# Mutating a nanobody against a Kazal-like domain

The target is a Kazal-like domain-containing protein from Roseibacillus sp., possibly just one domain of it.

Target sequence: MAAAAGVNILQQGKCLLEGECNTNADCDAADYCFSEDGCNRQGVCQPRPQFCTREFRPVCGCDGRTYSNACAAARAGVNVASEGECPLVRGP

Starting nanobody: QVQLVESGGGLVQVGGSLRLSCVVSGSISYIYMIGWYRQAPGKRREMVADIIDDGSTIYAGSVKGRFTISRDNAKKTSYLQMNNVKPEDTGVYYCRLMSAGIYWGQGTQVTVSS

Predicted complex (target, then binder):
Amino acid sequence: MAAAAGVNILQQGKCLLEGECNTNADCDAADYCFSEDGCNRQGVCQPRPQFCTREFRPVCGCDGRTYSNACAAARAGVNVASEGECPLVRGP
Amino acid sequence: QVQLVESGGGLVQVGGSLRLSCVVSGSISYIYMIGWYRQAPGKRREMVADIIDDGSTIYAGSVKGRFTISRDNAKKTSYLQMNNVKPEDTGVYYCRLMSAGIYWGQGTQVTVSS
């Protein structure tokens, strides 16, 4: 845990440090609960990007949807589960 | 692993200048966007400037004309030149990299004093 202000980061279901979050509901509407370590993890409120280019570099969001690029996922308030398009549940 | 290391933060007087650097290291195939965000105590982290792989730049209105973002793709580095700084520019400045994923640095403190 990286406690910059001397306030300890606690496990899920405990006190959150300033700016920390468990879900997007813990953040202002212009922010989302960002986690770089994957889905369903405690995160830090980060701004949603206001602008994205149309470049196609798809990512799979933690909501199971494919996004055209990481910016598009972040704009939707969704963390990236993996690079590339989402795998099919049971593909061909 | 991808690591972002910010440097250049510190104390600067109102009207002064400061240059921030963000060096990207580790396994990364492509840098789509790299930019700077800042967070003052008790406030949301906000976009300051972004630069895209085609050289296009995006600035928050509050810094346009005073700050300049650039990138050196060979060195995997982004720079933020901060000129004519104001007290409201005080905060922790974070480098953010966007490629297949989104990565954040640990931040560098900038304090504007009168």
């Amino acid at each position: 845990m990286a406690a910059a202000a001397g306030v300890n980061i606690l496990q899920q279901g405990k006190c959150l440090l300033e700016g920390e979050c468990n879900t997007n509901a813990d953040c202002d509407a212009a922010d989302y609960c960002f986690s770089e370590d994957g889905c369903n993890r405690q995160g830090v409120c980060q701004p949603r990007p206001q602008f994205c280019t149309r470049e196609f570099r798809p990512v799979c969001g933690c909501d199971g949807r494919t996004y055209s690029n990481a910016c598009a996922a972040a704009r939707a308030g969704v963390n990236v589960a993996s690079e590339g398009e989402c795998p099919l549940v049971r593909g061909p | 692993q991808v690591q972002l290391v910010e440097s250049g933060g510190g104390l600067v007087q109102v009207g002064g200048s400061l240059r921030l650097s963000c060096v990207v290291s580790g396994s990364i195939s492509y840098i789509y966007m790299i930019g700077w965000y800042r967070q003052a105590p008790g406030k949301r982290r906000e976009m300051v400037a972004d630069i895209i792989d085609d050289g296009s730049t995006i600035y928050a209105g509050s810094v346009k004309g005073r700050f300049t973002i650039s990138r050196d793709n060979a060195k995997k580095t982004s720079y933020l030149q901060m000129n004519n700084v104001k007290p409201e520019d005080t905060g922790v400045y974070y480098c953010r990299l966007m490629s297949a994923g989104i990565y954040w640095g640990q931040g560098t403190q900038v304090t504007v004093s009168s």

Numbering runs sequentially along each chain and follows no antibody scheme.

Much of the site is a target loop running from Pro49 to Arg57. The binder's CDR1 and CDR2 meet it at Phe51, Thr53, Glu55 and Arg57, while CDR3 reaches target Pro49, Phe34, Glu83 and the helix residue Cys71. The binder's framework covers target Phe34, Gln46 and Pro47 and pairs with Asp28 and Asp31.

All structures and outcomes here are computed, and none comes from a measurement. Each step mutates the best design so far, which I call the baseline.

## Step 1: Y32F/A100I/I102D

Binder Tyr32 hydrogen-bonds to target Thr53 and rests against it and Glu55. In CDR3, Ala100 touches target Glu83 and Ile102 touches Phe34. The prediction for Y32F/A100I/I102D: a worse binder.

The variant has no reliable pose. Losing the hydroxyl, crowding position 100 or putting a charge against an aromatic ring could each be responsible.

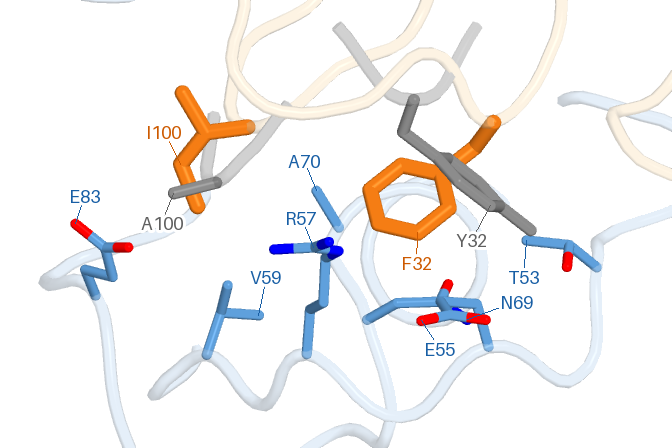
Y32F and A100I near target Thr53, Glu55 and Glu83, with old side chains in gray, new ones in orange and target residues in blue. Dashes in these pictures mark polar contacts in a single prediction; the text counts only contacts that most of the models share.

## Step 2: R96G

Arg96, at the base of CDR3, has no consistent contact with the target. For the binder carrying R96G, the predicted association is disfavored relative to the baseline.

No dependable pose emerges, and direct contacts don't explain the loss. Perhaps glycine makes CDR3 too flexible.

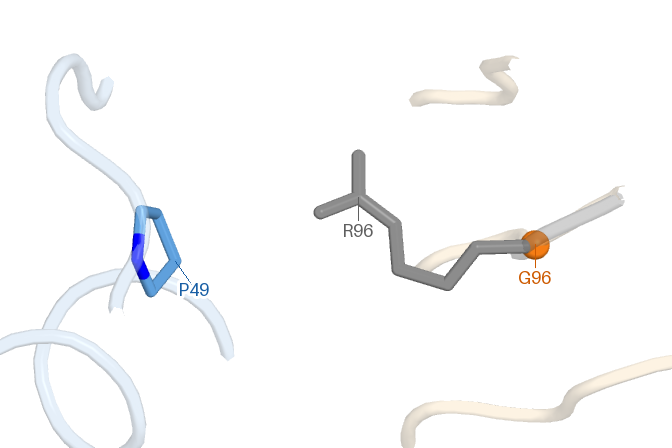
R96G laid onto the baseline pose, with target Pro49.

## Step 3: Y32W

This mutation enlarges the CDR1 ring that lies against target Thr53 and Glu55. If we introduce Y32W, we can expect looser binding.

The binder's placement becomes uncertain. A plausible reading is that the indole is too bulky for this spot beside the target loop.

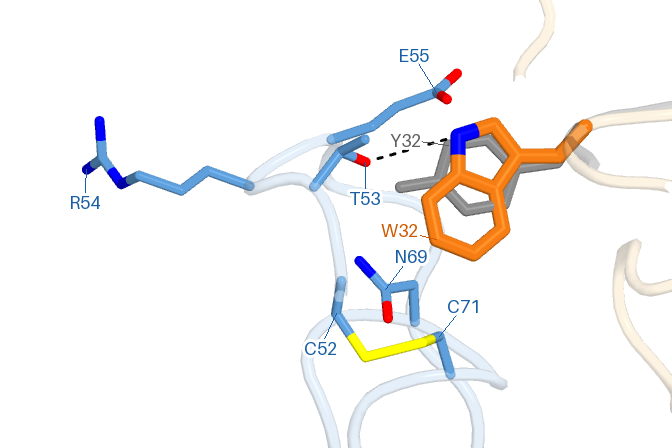
Y32W among target Thr53, Glu55, Asn69 and Cys71.

## Step 4: Y30F/M98Q/A100P

Binder Tyr30 leans on target Arg57, Met98 on Pro49 and Cys71, and Ala100 on Glu83. The Y30F/M98Q/A100P variant is predicted to bind less avidly than the baseline.

Its contacts can't be read with confidence. Glutamine brings polarity to a nonpolar patch and proline restricts the CDR3 backbone, but no single mutation can be blamed.

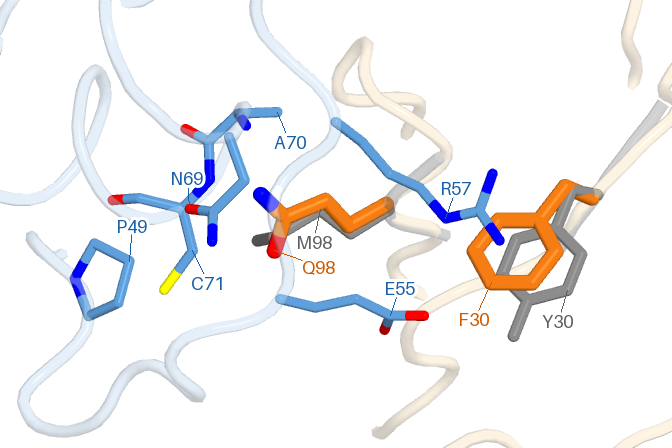
M98Q and Y30F overlaid on the baseline pose, near target Pro49, Arg57 and Cys71.

## Step 5: G101E

Gly101 in CDR3 only grazes Ala70 on the target helix. G101E comes out as a worse binder in the prediction.

No clear binding mode remains. The CDR3 turn may need glycine's backbone freedom, or there may be no room for a charged side chain.

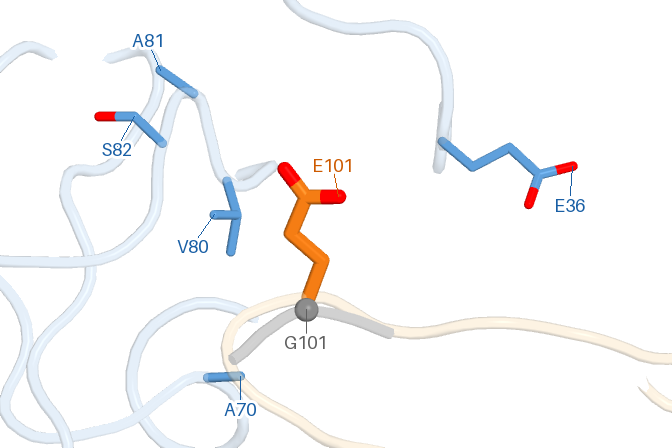
G101E placed on the baseline pose, with target Glu36, Ala70 and Val80.

## Step 6: S99F

Binder Ser99 also makes only glancing contact with target Ala70. With S99F, the modelled association is less favorable than the baseline's.

The complex is left poorly defined. Swapping a small polar group for a large ring may disturb how CDR3 sits.

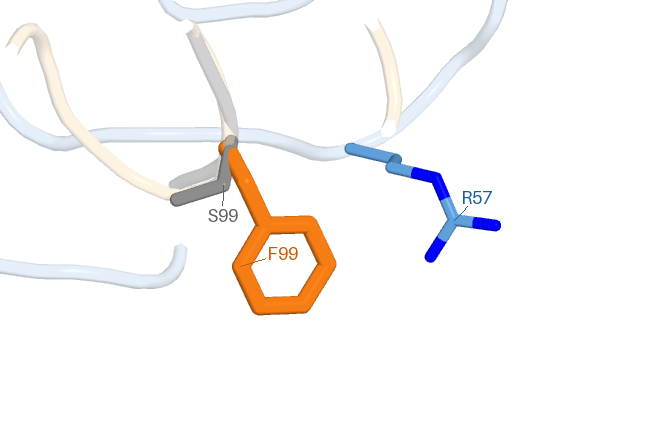
S99F laid onto the baseline pose, with target Arg57.

## Step 7: Y32F/D53P/I102L

Binder Tyr32 hydrogen-bonds to target Thr53, Asp53 in CDR2 sits near the similarly charged target Glu55, and Ile102 meets target Phe34. If we introduce Y32F/D53P/I102L, the computed result is looser binding.

There is no trustworthy pose to inspect. Proline removes a negative charge but could distort CDR2, and its effect can't be separated from the other two.

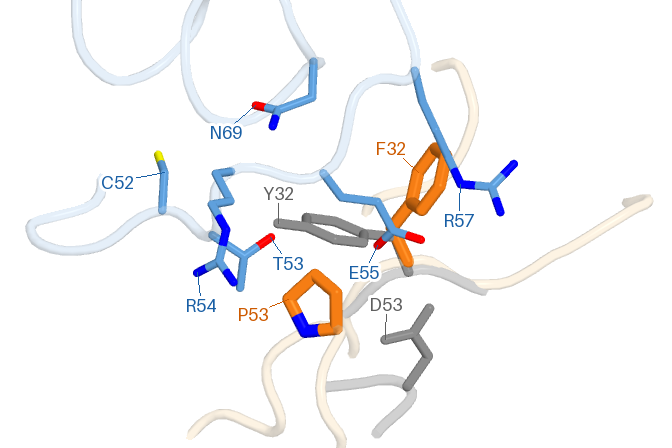
Y32F and D53P overlaid on the baseline pose, near target Thr53, Glu55 and Arg57.

## Step 8: Y32F/M98G/A100P

These binder positions touch target Thr53 and Glu55 (Tyr32), Pro49 and Cys71 (Met98), and Glu83 (Ala100). The Y32F/M98G/A100P variant is expected to bind less avidly than the baseline.

It docks in no convincing way. Glycine removes methionine's nonpolar surface and proline may reshape CDR3, though the missing hydroxyl could matter too.

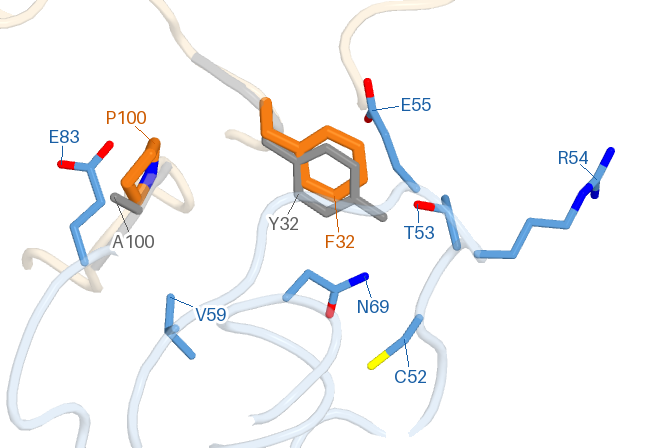
Y32F and A100P placed on the baseline pose, with target Thr53, Glu55, Val59 and Glu83.

## Step 9: R96E

This mutation reverses the charge of binder Arg96, which has no regular partner on the target. The forecast for R96E: a worse binder.

Again the pose is uncertain. Since glycine and glutamate both do worse, arginine may support the binder's own structure or supply useful positive charge near an acidic site.

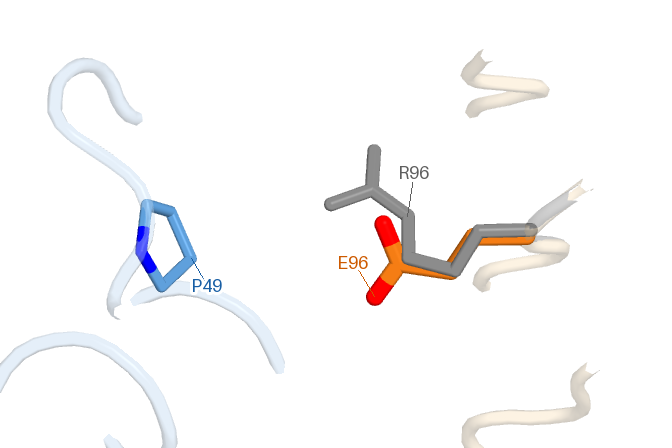
R96E laid onto the baseline pose, with target Pro49.

## Step 10: D53K

Binder Asp53 holds its carboxylate close to that of target Glu55. For the binder carrying D53K, the predicted association is strongly favored over the baseline, and this variant becomes the new baseline.

Lys53 forms a salt bridge with Glu55, and binder Tyr32 gains contact with target Cys71. Turning repulsion into attraction probably explains the gain, even though the lysine also lies near the positive target Arg57.

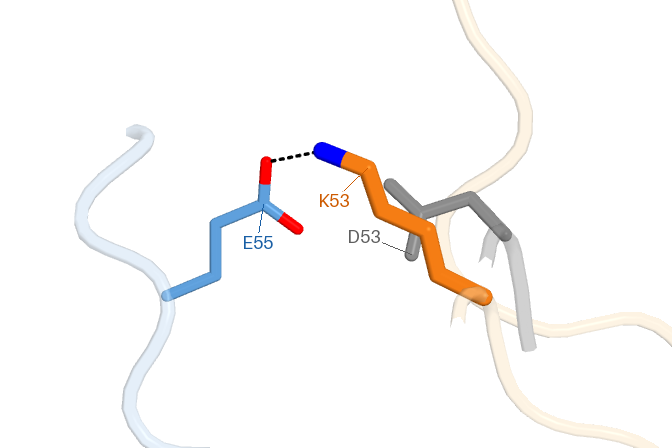
D53K beside target Glu55.

## Step 11: Y32L

Binder Tyr32 now hydrogen-bonds to target Thr53, including its backbone, and touches Thr53, Glu55, Asn69 and Cys71. If we introduce Y32L, we can expect much tighter binding, so it joins D53K in the baseline.

Leu32 nestles against target Glu55, Arg57 and Asn69. The hydrogen bonds are gone, and binder Arg45 loses its packing against target Gln46. A smaller nonpolar side chain probably fits better here, which agrees with the tryptophan result. Hydrogen bonds can be worth little when they merely replace bonds to water.

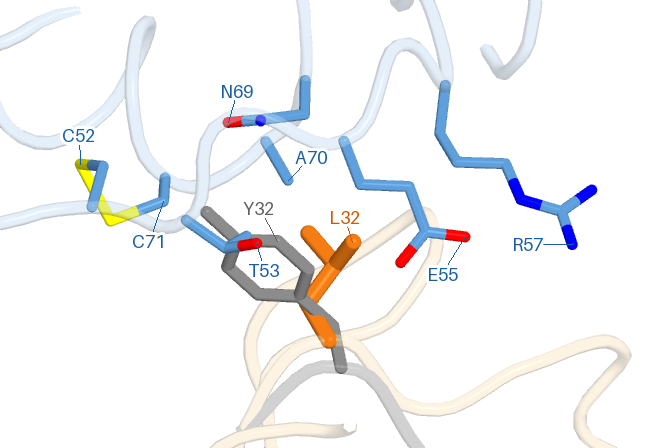
Y32L among target Thr53, Glu55, Arg57 and Asn69.

## Step 12: A100L

Binder Ala100 sits against Glu83 on a target strand. The A100L variant is predicted to bind far less avidly than the baseline and is dropped.

Leu100 still touches Glu83. Binder Ile102 picks up target Ala70, while Leu32 loses target Arg57. The larger side chain may shift the binder, or screen the glutamate from water without offering it a polar partner.

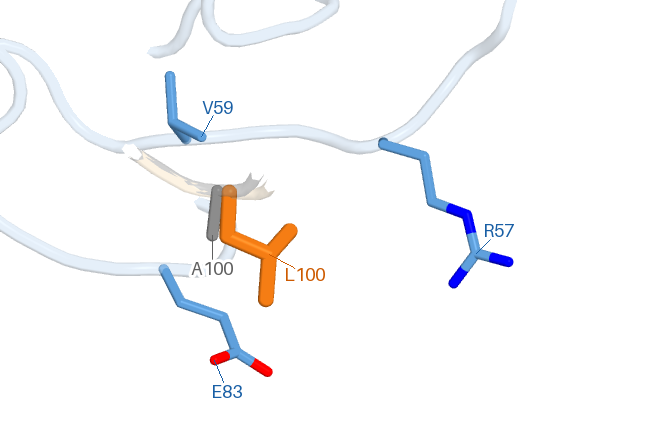
A100L with target Arg57, Val59 and Glu83.

## Step 13: I58Y

Ile58 in CDR2 rests on target Phe51. The prediction for I58Y: essentially no change in binding, so the baseline stays.

Tyr58 keeps that contact, and binder Asp50 now touches Phe51 as well. The ring seems to accept either an aliphatic or an aromatic neighbor.

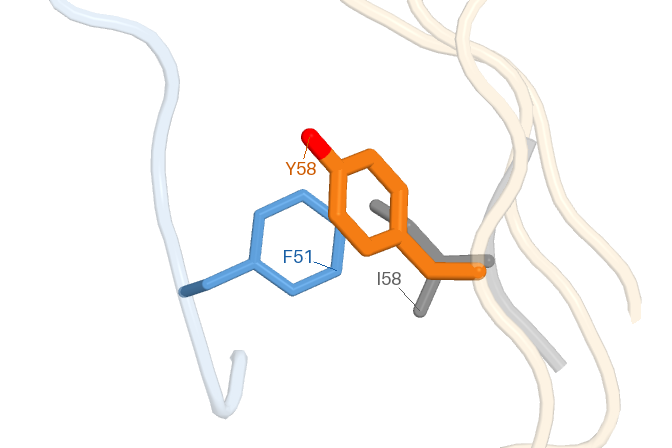
I58Y beside target Phe51.

## Step 14: K53R

Binder Lys53 pairs with target Glu55 and lies near target Arg57. With K53R, the computed association is on par with the baseline, and lysine stays.

Arg53 preserves the salt bridge and lies against Glu55, without the close approach to Arg57. This suggests that the positive charge matters more than which residue carries it.

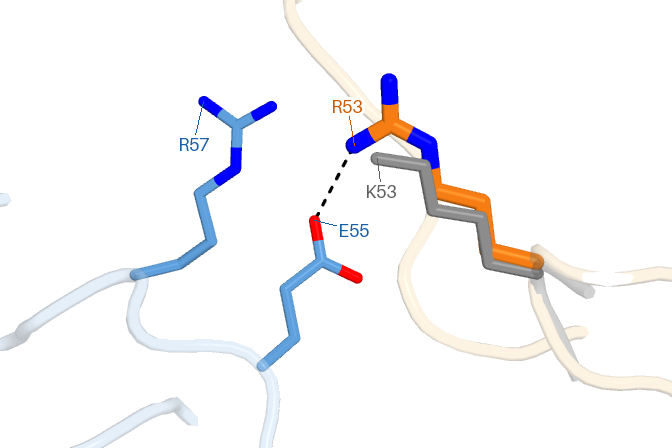
K53R with target Glu55 and Arg57.

## Step 15: M33Q/I58Y/M98I

Met33 in CDR1 only brushes target Phe51 and Cys71. Binder Ile58 touches Phe51, and Met98 touches Pro49 and Cys71. If we introduce M33Q/I58Y/M98I, the modelled result is tighter binding, and all three enter the baseline.

Gln33 hydrogen-bonds to the backbone of target Phe51 and Thr53 and lies against Cys52 and Cys71. Tyr58 stays on Phe51, while Ile98 keeps Cys71 and trades Pro49 for Ala70. Binder Ile102 gains target Ala70 and Ala74, and Leu32 loses Arg57.

Glutamine's amide can satisfy exposed backbone groups, and isoleucine suits an alanine-rich helix face. I58Y was neutral alone, so the gain probably involves M33Q, M98I or both, but neither is isolated.

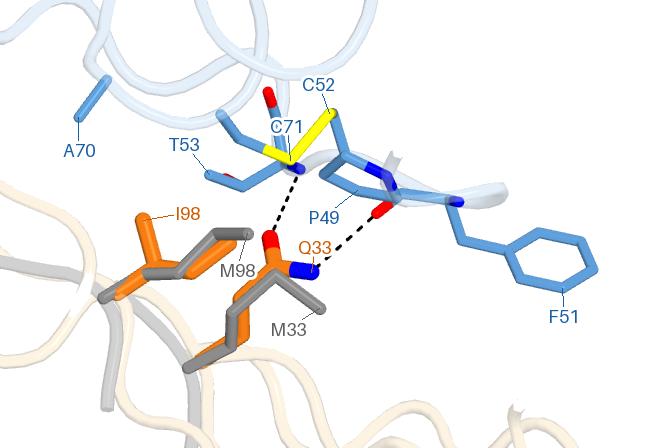
M33Q and M98I with target Phe51, Cys52, Thr53, Ala70 and Cys71.

## Step 16: L32R

In this baseline, binder Leu32 touches target Thr53, Glu55 and Asn69. The L32R variant is expected to bind far less avidly, so leucine stays.

No reliable pose is found. Despite the nearby Glu55, arginine may be too long and too costly to bury, and target Arg57 could repel it.

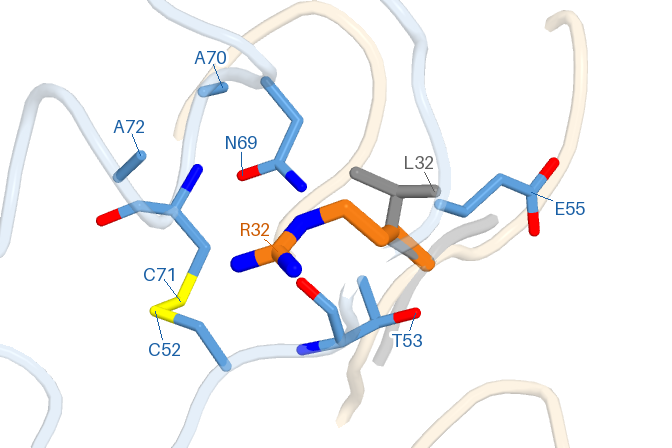
L32R overlaid on the baseline pose, near target Thr53, Glu55 and Asn69.

## The resulting design: Y32L/M33Q/D53K/I58Y/M98I

The best design is the one from step 15. It has a confidently modelled interface and is predicted to bind far better than the starting nanobody.

Final sequence: QVQLVESGGGLVQVGGSLRLSCVVSGSISYILQIGWYRQAPGKRREMVADIIKDGSTYYAGSVKGRFTISRDNAKKTSYLQMNNVKPEDTGVYYCRLISAGIYWGQGTQVTVSS

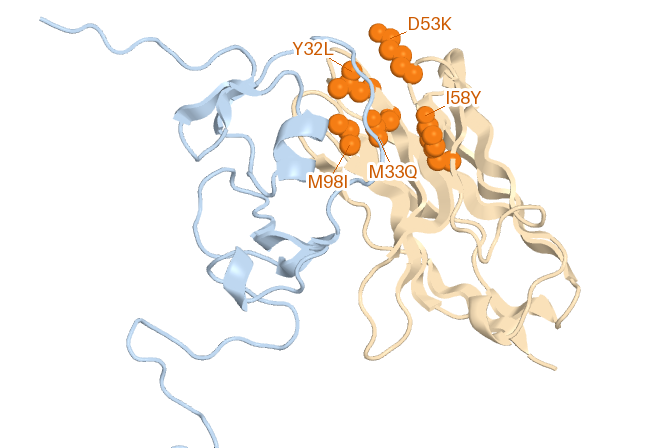
The whole final complex, with the target in pale blue, the binder in pale orange and the Y32L/M33Q/D53K/I58Y/M98I side chains as orange spheres.

## What this target wants

The predictions most clearly favor a positive side chain at binder position 53, facing target Glu55, and a medium-sized nonpolar one such as leucine at 32. With less certain individual credit, they favor glutamine at 33 for the target loop's backbone and isoleucine at 98 for its helix. Either isoleucine or tyrosine serves at 58, against target Phe51.

The best design also keeps binder Tyr30 on target Arg57, Ile102 and Trp104 on Phe34, Tyr37 on Pro47, Arg45 bonded to Gln46, and Arg44 paired with Asp28 and Asp31. None of these binder positions is tested alone.

The predictions argue against an acid at binder position 53, tryptophan or arginine at 32, and glycine or glutamate in place of Arg96. They also favor keeping Ser99, Ala100 and Gly101 small, since the larger residue tried alone at each position does worse.